Sequence variants of a minibinder against RecX

The starting design was a 70-residue minibinder that laid two helices against the regulatory protein RecX from Bacteroidota. All structures and outcomes described here were computed, so each change in binding is a prediction and not a measurement.

Target sequence, possibly a single domain of the protein: MGKQYTFDELLRKSASYCSKSEHCISEVITKLNRWEANETDSKKIIKKLVDDDFINEKRYAEAFVRDKFRFNKWGKIKIMMALRRKEVENDLIADALEQIDEEEYREILVALLKSKQKSIKYKSEYEKEGKLFRFAQGRGFESDLIEQVLRSI

Starting binder sequence: MTIKEEMKKELNQILDELAEEMVAAEKAHEQALKEDPGNKLGIDENHDYAEIAIFSKVQVVLFLLKKLSQ

Predicted starting complex, target first:
């Protein structure tokens, strides 16, 4: 067994964890489980952290979307799936995804496909387009946008 | 619960399972890159194949959910 923490120690550790970066409720619950917090204490700690704005899932979703879109070059479907896995509510996910600038989003997909084209092997233009389409679909981009971009490059 | 509602529940459960597969694939990719930081063993390409398999299923599930909504 690891060290047993008191309620006040768990609250301070959780607040410190949330102060260093944005976290969703499910991530903080995972930390509390690692610190062997019981279910009653975890619920009380989460409520306090939410009430005191240490946890804000709207703020979390907005930061997550910006980071995954801009640095990891993920499409909206993949970002949605990741936030779904983190148990963020669907309305918050939809609102955060609406913040993505659509022209910037298209430009990132263009750049990804131009780069990917250099590393694939194919025997025909048809085969090339099929491989690029599936690659972009696998990064979570919408099918209609992929078709538009493929026609433009 | 109606038949449509039961089908939506099942499709959402499948989406949740696929989200878990996606996270597992990301973790496996990160670990593999630590062991091959120059991508000499084609780790990025193997991850691309895994993502294609996952997201081809996601697209089907999302299509079905859309059809059930309208």
């Amino acid at each position: 067994m690891g060290k047993q923490y008191t309620f006040d120690e768990l609250l301070r550790k959780s607040a410190s964890y949330c102060s260093k970066s944005e976290h969703c409720i499910s991530e903080v619950i995972t930390k509390l489980n690692r610190w062997e917090a019981n279910e009653t204490d975890s619920k009380k700690i989460i409520k306090k952290l939410v009430d005191d704005d240490f946890i804000n899932e709207k703020r979390y979703a907005e930061a997550f979307v910006r980071d995954k879109f801009r640095f990891n070059k993920w499409g909206k479907i993949k970002i949605m799936m990741a936030l779904r896995r983190k148990e963020v509510e669907n309305d918050l996910i939809a609102d955060a995804l609406e913040q993505i600038d659509e022209e910037e989003y298209r430009e990132i997909l263009v750049a990804l496909l131009k780069s990917k084209q250099k590393s694939i092997k194919y025997k025909s233009e048809y085969e090339k387009e099929g491989k690029l389409f599936r690659f972009a679909q696998g990064r979570g981009f919408e099918s209609d946008l992929i078709e538009q971009v493929l026609r433009s490059i | 619960m109606t038949i449509k509602e039961e089908m939506k529940k099942e499709l959402n459960q499948i989406l949740d399972e696929l989200a878990e597969e996606m996270v597992a694939a990301e973790k496996a990719h990160e670990q593999a890159l630590k062991e091959d930081p120059g991508n000499k063993l084609g780790i990025d390409e193997n991850h691309d194949y895994a993502e294609i398999a996952i997201f081809s299923k996601v697209q089907v599930v999302l299509f079905l959910l859309k059809k059930l909504s309208q």

On the binder's first helix, N12 and D16 made polar contacts with target R84, while L15, A19, E20, M22 and V23 covered the surface around target M81 and R85. On the second helix, F55 rested against target I77, K78, G138 and G140, with V58, Q59 and L62 extending the contact and I52 touching target R134. Binder E26 and E51 each formed a salt bridge with target K78. Every trial was compared with the parent sequence, meaning the best design up to that point.

Trial 1 introduced N12H, and predicted affinity was essentially unchanged. Histidine kept the hydrogen bonds that asparagine had made to target R84 and added one to target N90, while some first-helix packing against target M81 and R85 dropped away. The extra bond brought no net gain, and the edit was not kept.

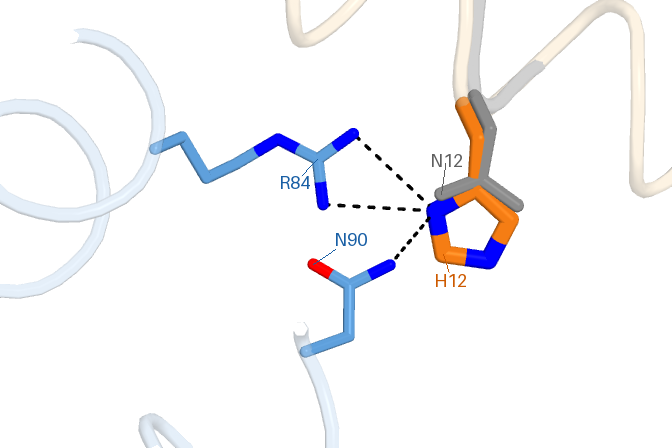
N12H beside target R84 and N90, with the old binder laid onto the new pose, the old side chain in gray, the new one in orange and target residues in blue. Throughout, dashed lines are the polar contacts of just the one model drawn; the discussion ignores those that don't recur across predictions.

In trial 2, A19Y made predicted binding far weaker. The alanine had sat against target M81 and R85, and with tyrosine there the binder could not be placed reliably on the target. A large ring probably did not fit where the first helix approached so closely.

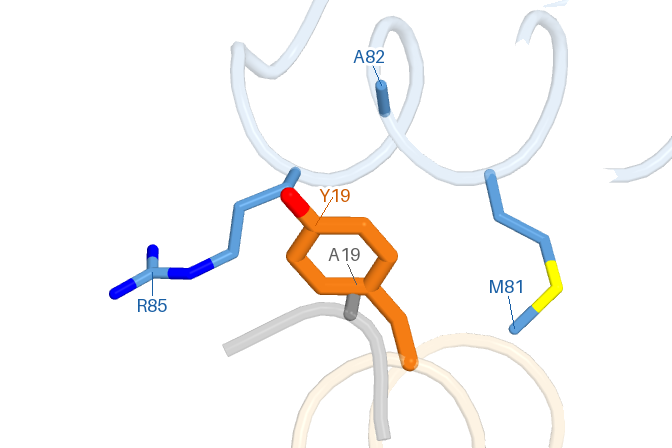
A19Y with target M81, A82 and R85.

Trial 3, M22L, ranked lower than the parent sequence. Methionine had reached from the first helix to target K78, M81 and A82, whereas leucine only grazed M81. Both are hydrophobic, so the likely difference was shape, with the shorter, branched leucine unable to span the same surface.

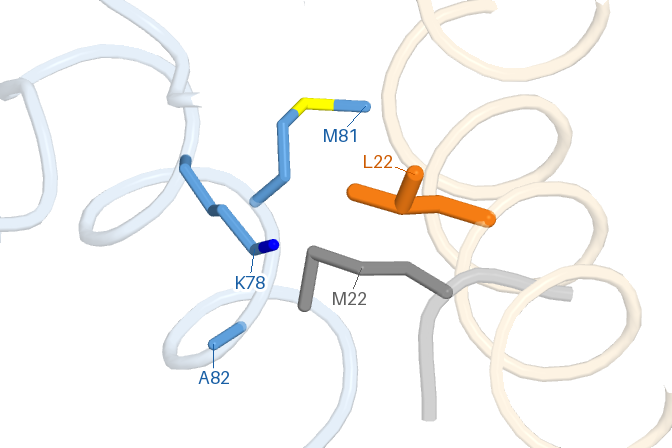
M22L with target K78, M81 and A82.

With F55D in trial 4, predicted affinity decreased sharply. The phenylalanine ring had covered target I77, K78, G138 and G140, and the aspartate variant yielded no dependable bound structure. Glycines leave the backbone open to a broad nonpolar side chain, and a short, charged one would presumably fill that space poorly and be costly to bury.

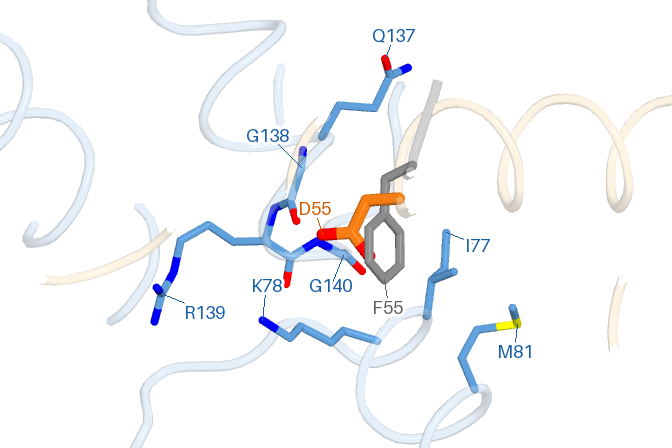
F55D, laid onto the earlier design's pose, near target I77, K78, G138 and G140.

Trial 5 tested I52S, and predicted affinity was much higher. Isoleucine had leaned on target R134 from the second helix. Serine retained that contact and also touched and hydrogen-bonded to target Q137. Elsewhere, binder Y49 came against target R134, binder N12 packed against target R84 and binder E20 gained a salt bridge to target R85, although A19 lost its contacts. A small polar side chain appeared to suit this polar patch and may have let the helices settle differently. The I52S variant became the parent sequence.

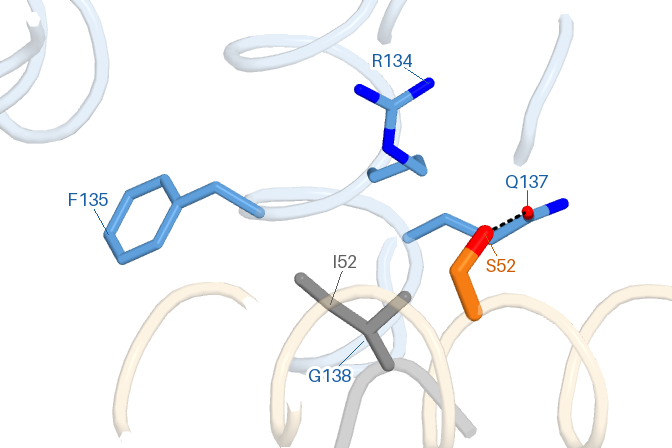
I52S with target R134, F135, Q137 and G138.

Trial 6 combined L18F and Q59L and ranked far lower. Binder position 18 only brushed target M81 with either side chain. In the parent sequence, Q59 contacted target I77 and E142 and hydrogen-bonded to the backbone and side chain of target S143, but leucine kept only the I77 contact. Losing those bonds was a plausible cause, though the effect of L18F was not separated out.

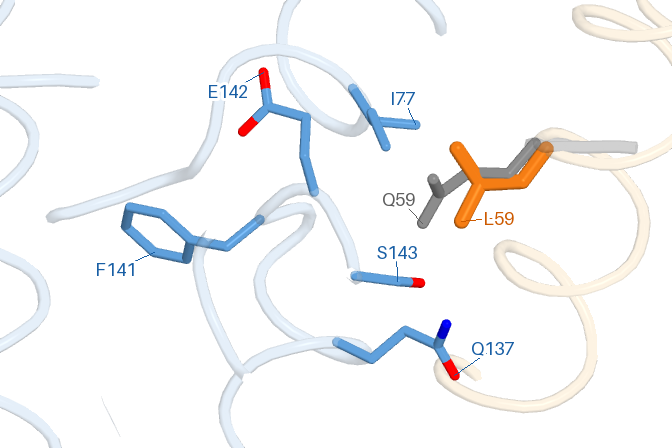
Q59L with target I77, E142 and S143.

In trial 7, E10A left predicted binding about where it was. Neither glutamate nor alanine at this first-helix position made a lasting contact with the target, which was consistent with the neutral result. E10 was retained.

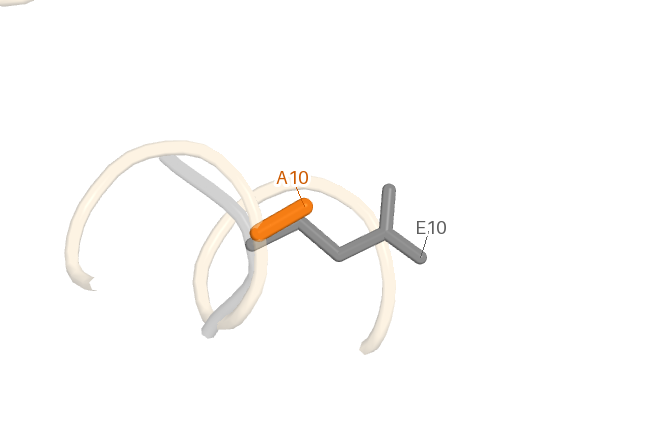
E10A, with no target residue close enough to be drawn.

Trial 8 made the edit E51M, and predicted affinity increased. Glutamate had formed a salt bridge with target K78 and touched target G138, while methionine lay against both. The gain came despite the loss of that bridge, of another between binder D48 and target K116, and of the contact between binder M22 and target K78. One interpretation is that the charge pair had not repaid the cost of stripping water from a carboxylate at this spot. E51M was carried forward with I52S.

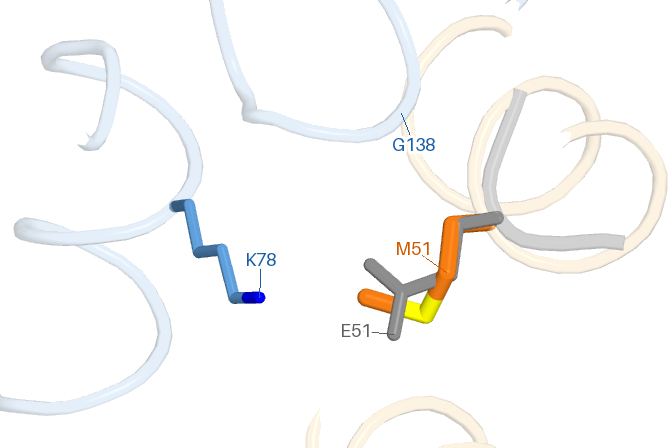
E51M with target K78 and G138.

In trial 9, F55Y gave weaker predicted binding. Tyrosine touched the same target residues as phenylalanine, now I77, K78, Q137, G138 and G140. Around it, binder S56 gained a hydrogen bond to target Q137, but binder M22, M51 and S52 lost packing against target A82, G138 and Q137, respectively. The added hydroxyl may have disturbed the fit of these neighbours.

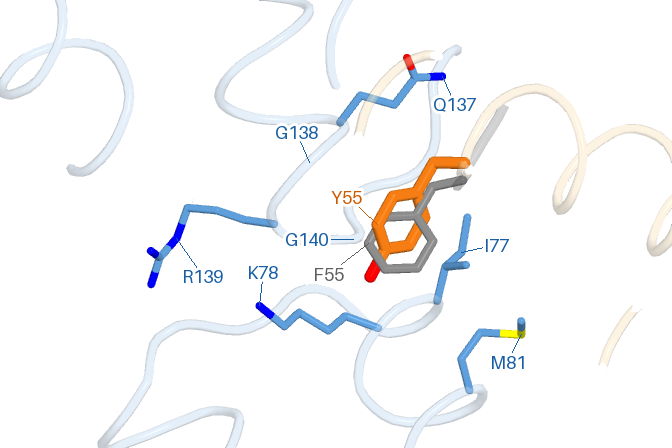
F55Y with target I77, K78, Q137, G138 and G140.

Trial 10 paired L15D with F55Q, and predicted affinity was far lower. Binder L15 had packed against target M81 and R84, and aspartate replaced this with a salt bridge to R84. Meanwhile, binder D16 lost its own bridge to that arginine and binder N12 lost its backbone hydrogen bond to it. Glutamine at position 55 stayed near target Q137, G138 and G140 but no longer reached I77 or K78. Each edit removed nonpolar contact, so either or both could have been responsible.

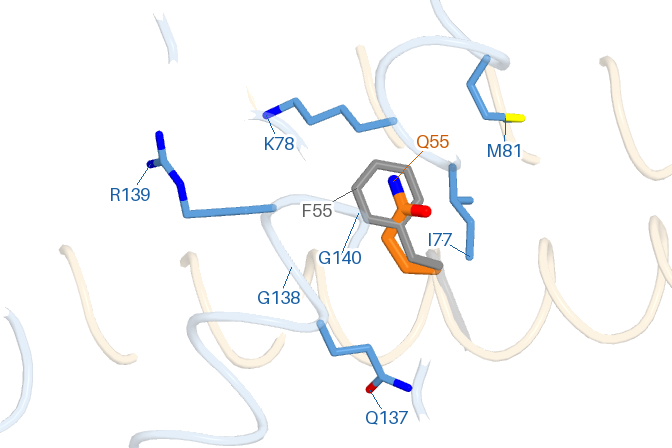
F55Q with target I77, K78, Q137, G138 and G140.

Trial 11, E20D, ranked level with the parent sequence. The shorter aspartate preserved the salt bridge from the first helix to target R85 but gave up the packing that glutamate had made there. That packing apparently mattered little, and E20 stayed in place.

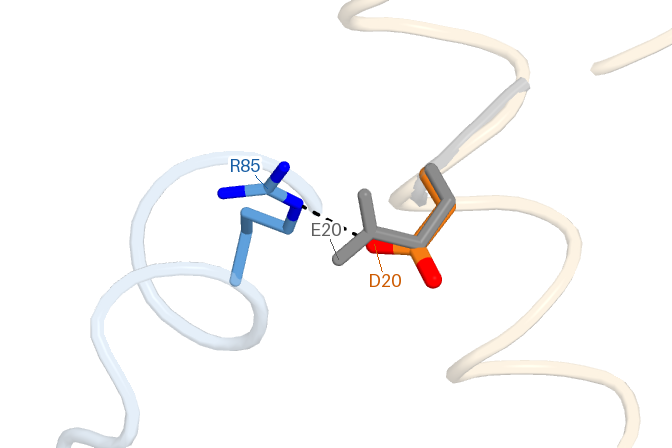
E20D with target R85.

Trial 12 applied N12H to the updated parent sequence, again with no appreciable change in predicted affinity. Histidine reproduced the hydrogen bonds and packing of asparagine at target R84, this time without a bond to target N90. The two side chains seemed interchangeable, and asparagine remained.

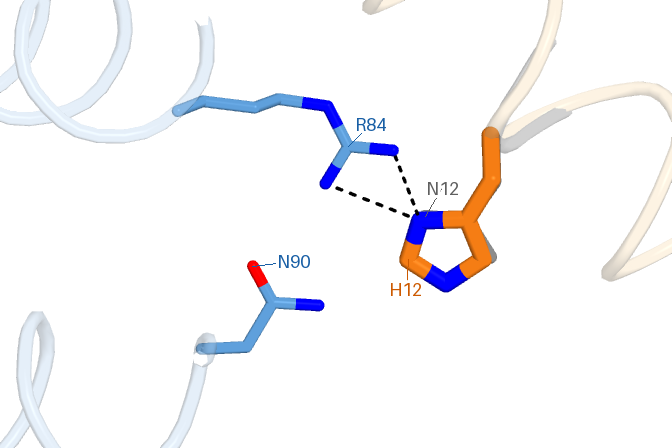
N12H with target R84 and N90.

In trial 13, E26M and G42Q together made predicted binding stronger. On the first helix, position 26 exchanged a salt bridge with target K78 for packing against target W74 and K78. Methionine can lie along both an indole ring and the hydrocarbon part of a lysine, which may explain the gain. Position 42 had no persistent target contact before or after, but glutamine favors a helix more than glycine does, and the adjacent binder L41 now touched target K121. The credit could not be divided, and both edits entered the parent sequence.

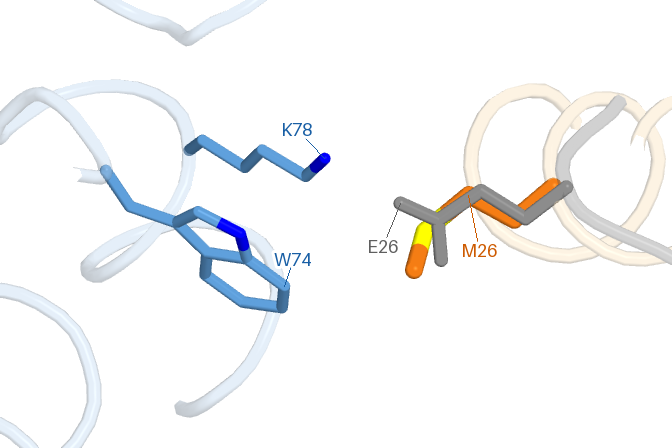
E26M with target W74 and K78.

Trial 14 brought in L15R and S56A, a pair that was expected to hurt binding. Arginine kept the contacts of leucine with target M81 and R84 and added target M80, but it placed a positive charge close to R84. Binder N12 lost its hydrogen bonds to that residue, although binder D48 regained its bridge to target K116. Position 56 made only marginal contact with target Q137 as either serine or alanine. Charge repulsion was the likelier cause, but this trial alone could not establish it.

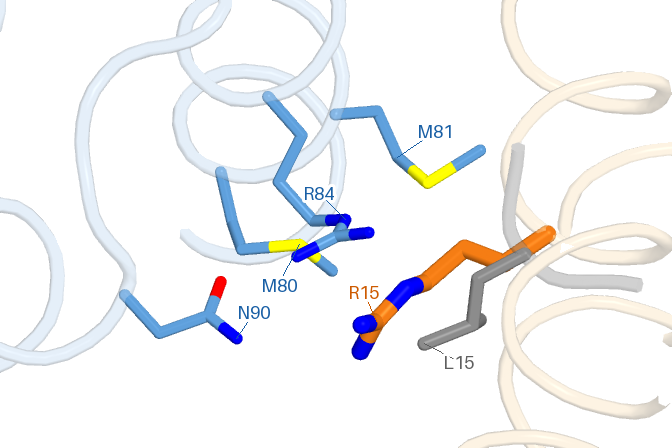
L15R with target M80, M81, R84 and N90.

With V23E in trial 15, predicted affinity held steady. Glutamate lay against target R85 as valine had and added a salt bridge to it, while binder S56 gained a hydrogen bond to target Q137. The contacts did not explain why these additions brought no benefit. The edit was not adopted.

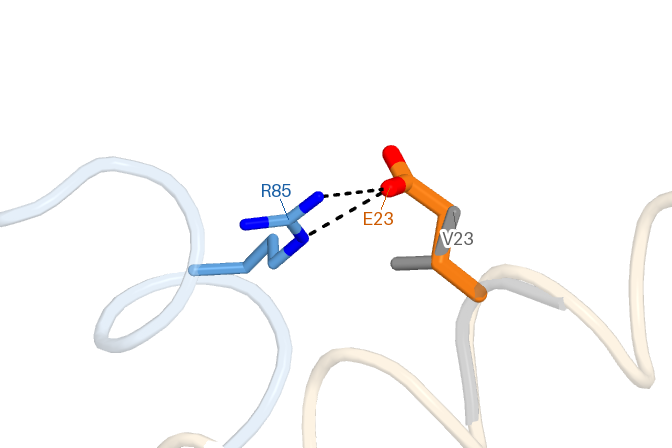
V23E with target R85.

Trial 16 combined F55M and Q59E and ranked about the same as the parent sequence. Methionine retained contact with target I77, K78 and Q137 but not with G138 or G140. Glutamate at position 59 kept the contacts of glutamine, including the bond to the backbone of target S143, and added hydrogen bonds to the side chains of target Q137 and S143. Gains at one site may have offset losses at the other, or both edits may have been neutral. Neither was carried forward.

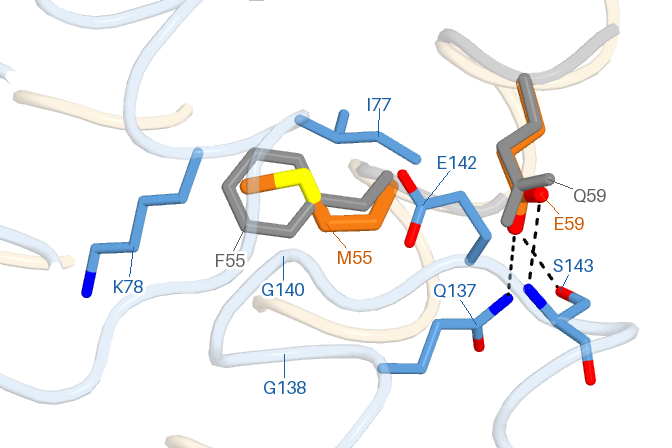
F55M and Q59E with target I77, K78, Q137, G138, G140, E142 and S143.

In trial 17, M51S had little effect on predicted binding. Serine lost the contact with target K78 but stayed against target G138 and hydrogen-bonded to its backbone. Since a small polar residue did about as well as methionine, the earlier gain from E51M probably owed more to removing glutamate than to adding hydrophobic bulk. M51 was retained.

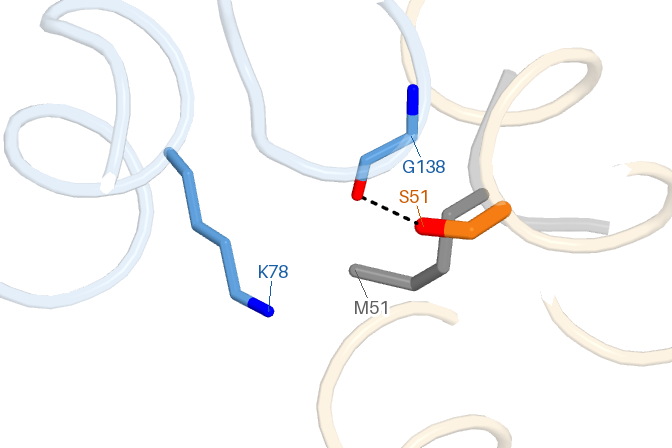
M51S with target K78 and G138.

Trial 18 tested N12Q with L41E, and predicted affinity was comparable to that of the parent sequence. Glutamine maintained the hydrogen bonds to target R84 and added one to target N90, while glutamate touched target K121 as leucine had. Both positions appeared to tolerate the exchange, and the parent sequence was unchanged.

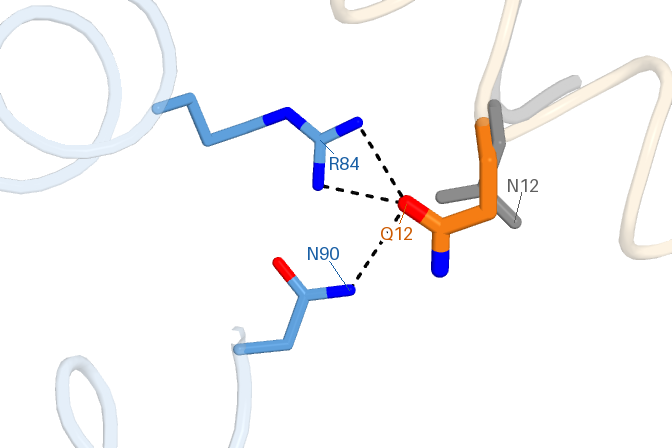
N12Q with target R84 and N90.

In trial 19, L15R was made alone, and predicted affinity decreased. Arginine again spread over target M80, M81 and R84 with its charge near R84. As in trial 14, binder N12 lost its hydrogen bonds to target R84 and binder A19 lost contact with target R85. L15R was thus sufficient to lower the ranking without S56A, probably because like charges disturbed the contacts around R84.

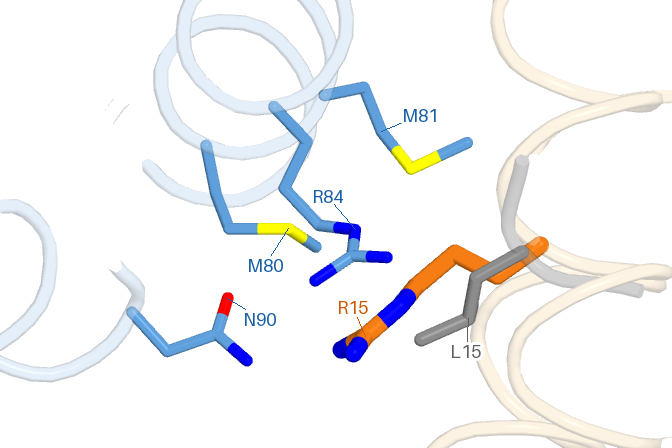
L15R with target M80, M81, R84 and N90.

The best design overall was the parent sequence established in trial 13, carrying E26M, G42Q, E51M and I52S. It ranked far higher than the starting design, and its interface was predicted with confidence.

Final binder sequence: MTIKEEMKKELNQILDELAEEMVAAMKAHEQALKEDPGNKLQIDENHDYAMSAIFSKVQVVLFLLKKLSQ

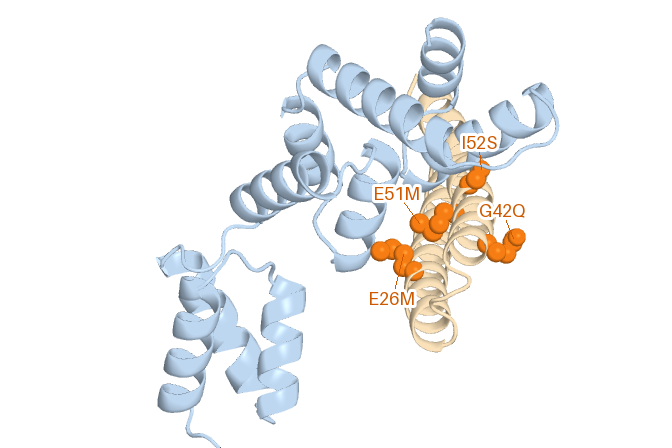
The whole final complex, with the target in pale blue, the binder in pale orange and the side chains that differ from the start as orange spheres.

The predictions favored a binder with a nonpolar centre: phenylalanine at position 55 over target I77, K78, G138 and G140, and leucine at 15 and methionine at 22 around target M81, with a small residue at 19. Near target K78, they preferred uncharged side chains to salt bridges. Methionine or serine served at position 51, and methionine at 26 reached target W74, although it was assessed only alongside G42Q. Around this centre, the favored side chains were polar: serine at 52 for target Q137, a hydrogen-bonding residue at 59 for target S143, and asparagine, histidine or glutamine at 12 for target R84.

The edits to avoid, by the same predictions, were a bulky ring at binder position 19, leucine at 22, a positive charge at 15, and aspartate or tyrosine at 55. The pairs L15D with F55Q and L18F with Q59L were also strongly disfavored. An extra hydrogen bond to target N90 or salt bridge to target R85 offered no clear predicted advantage.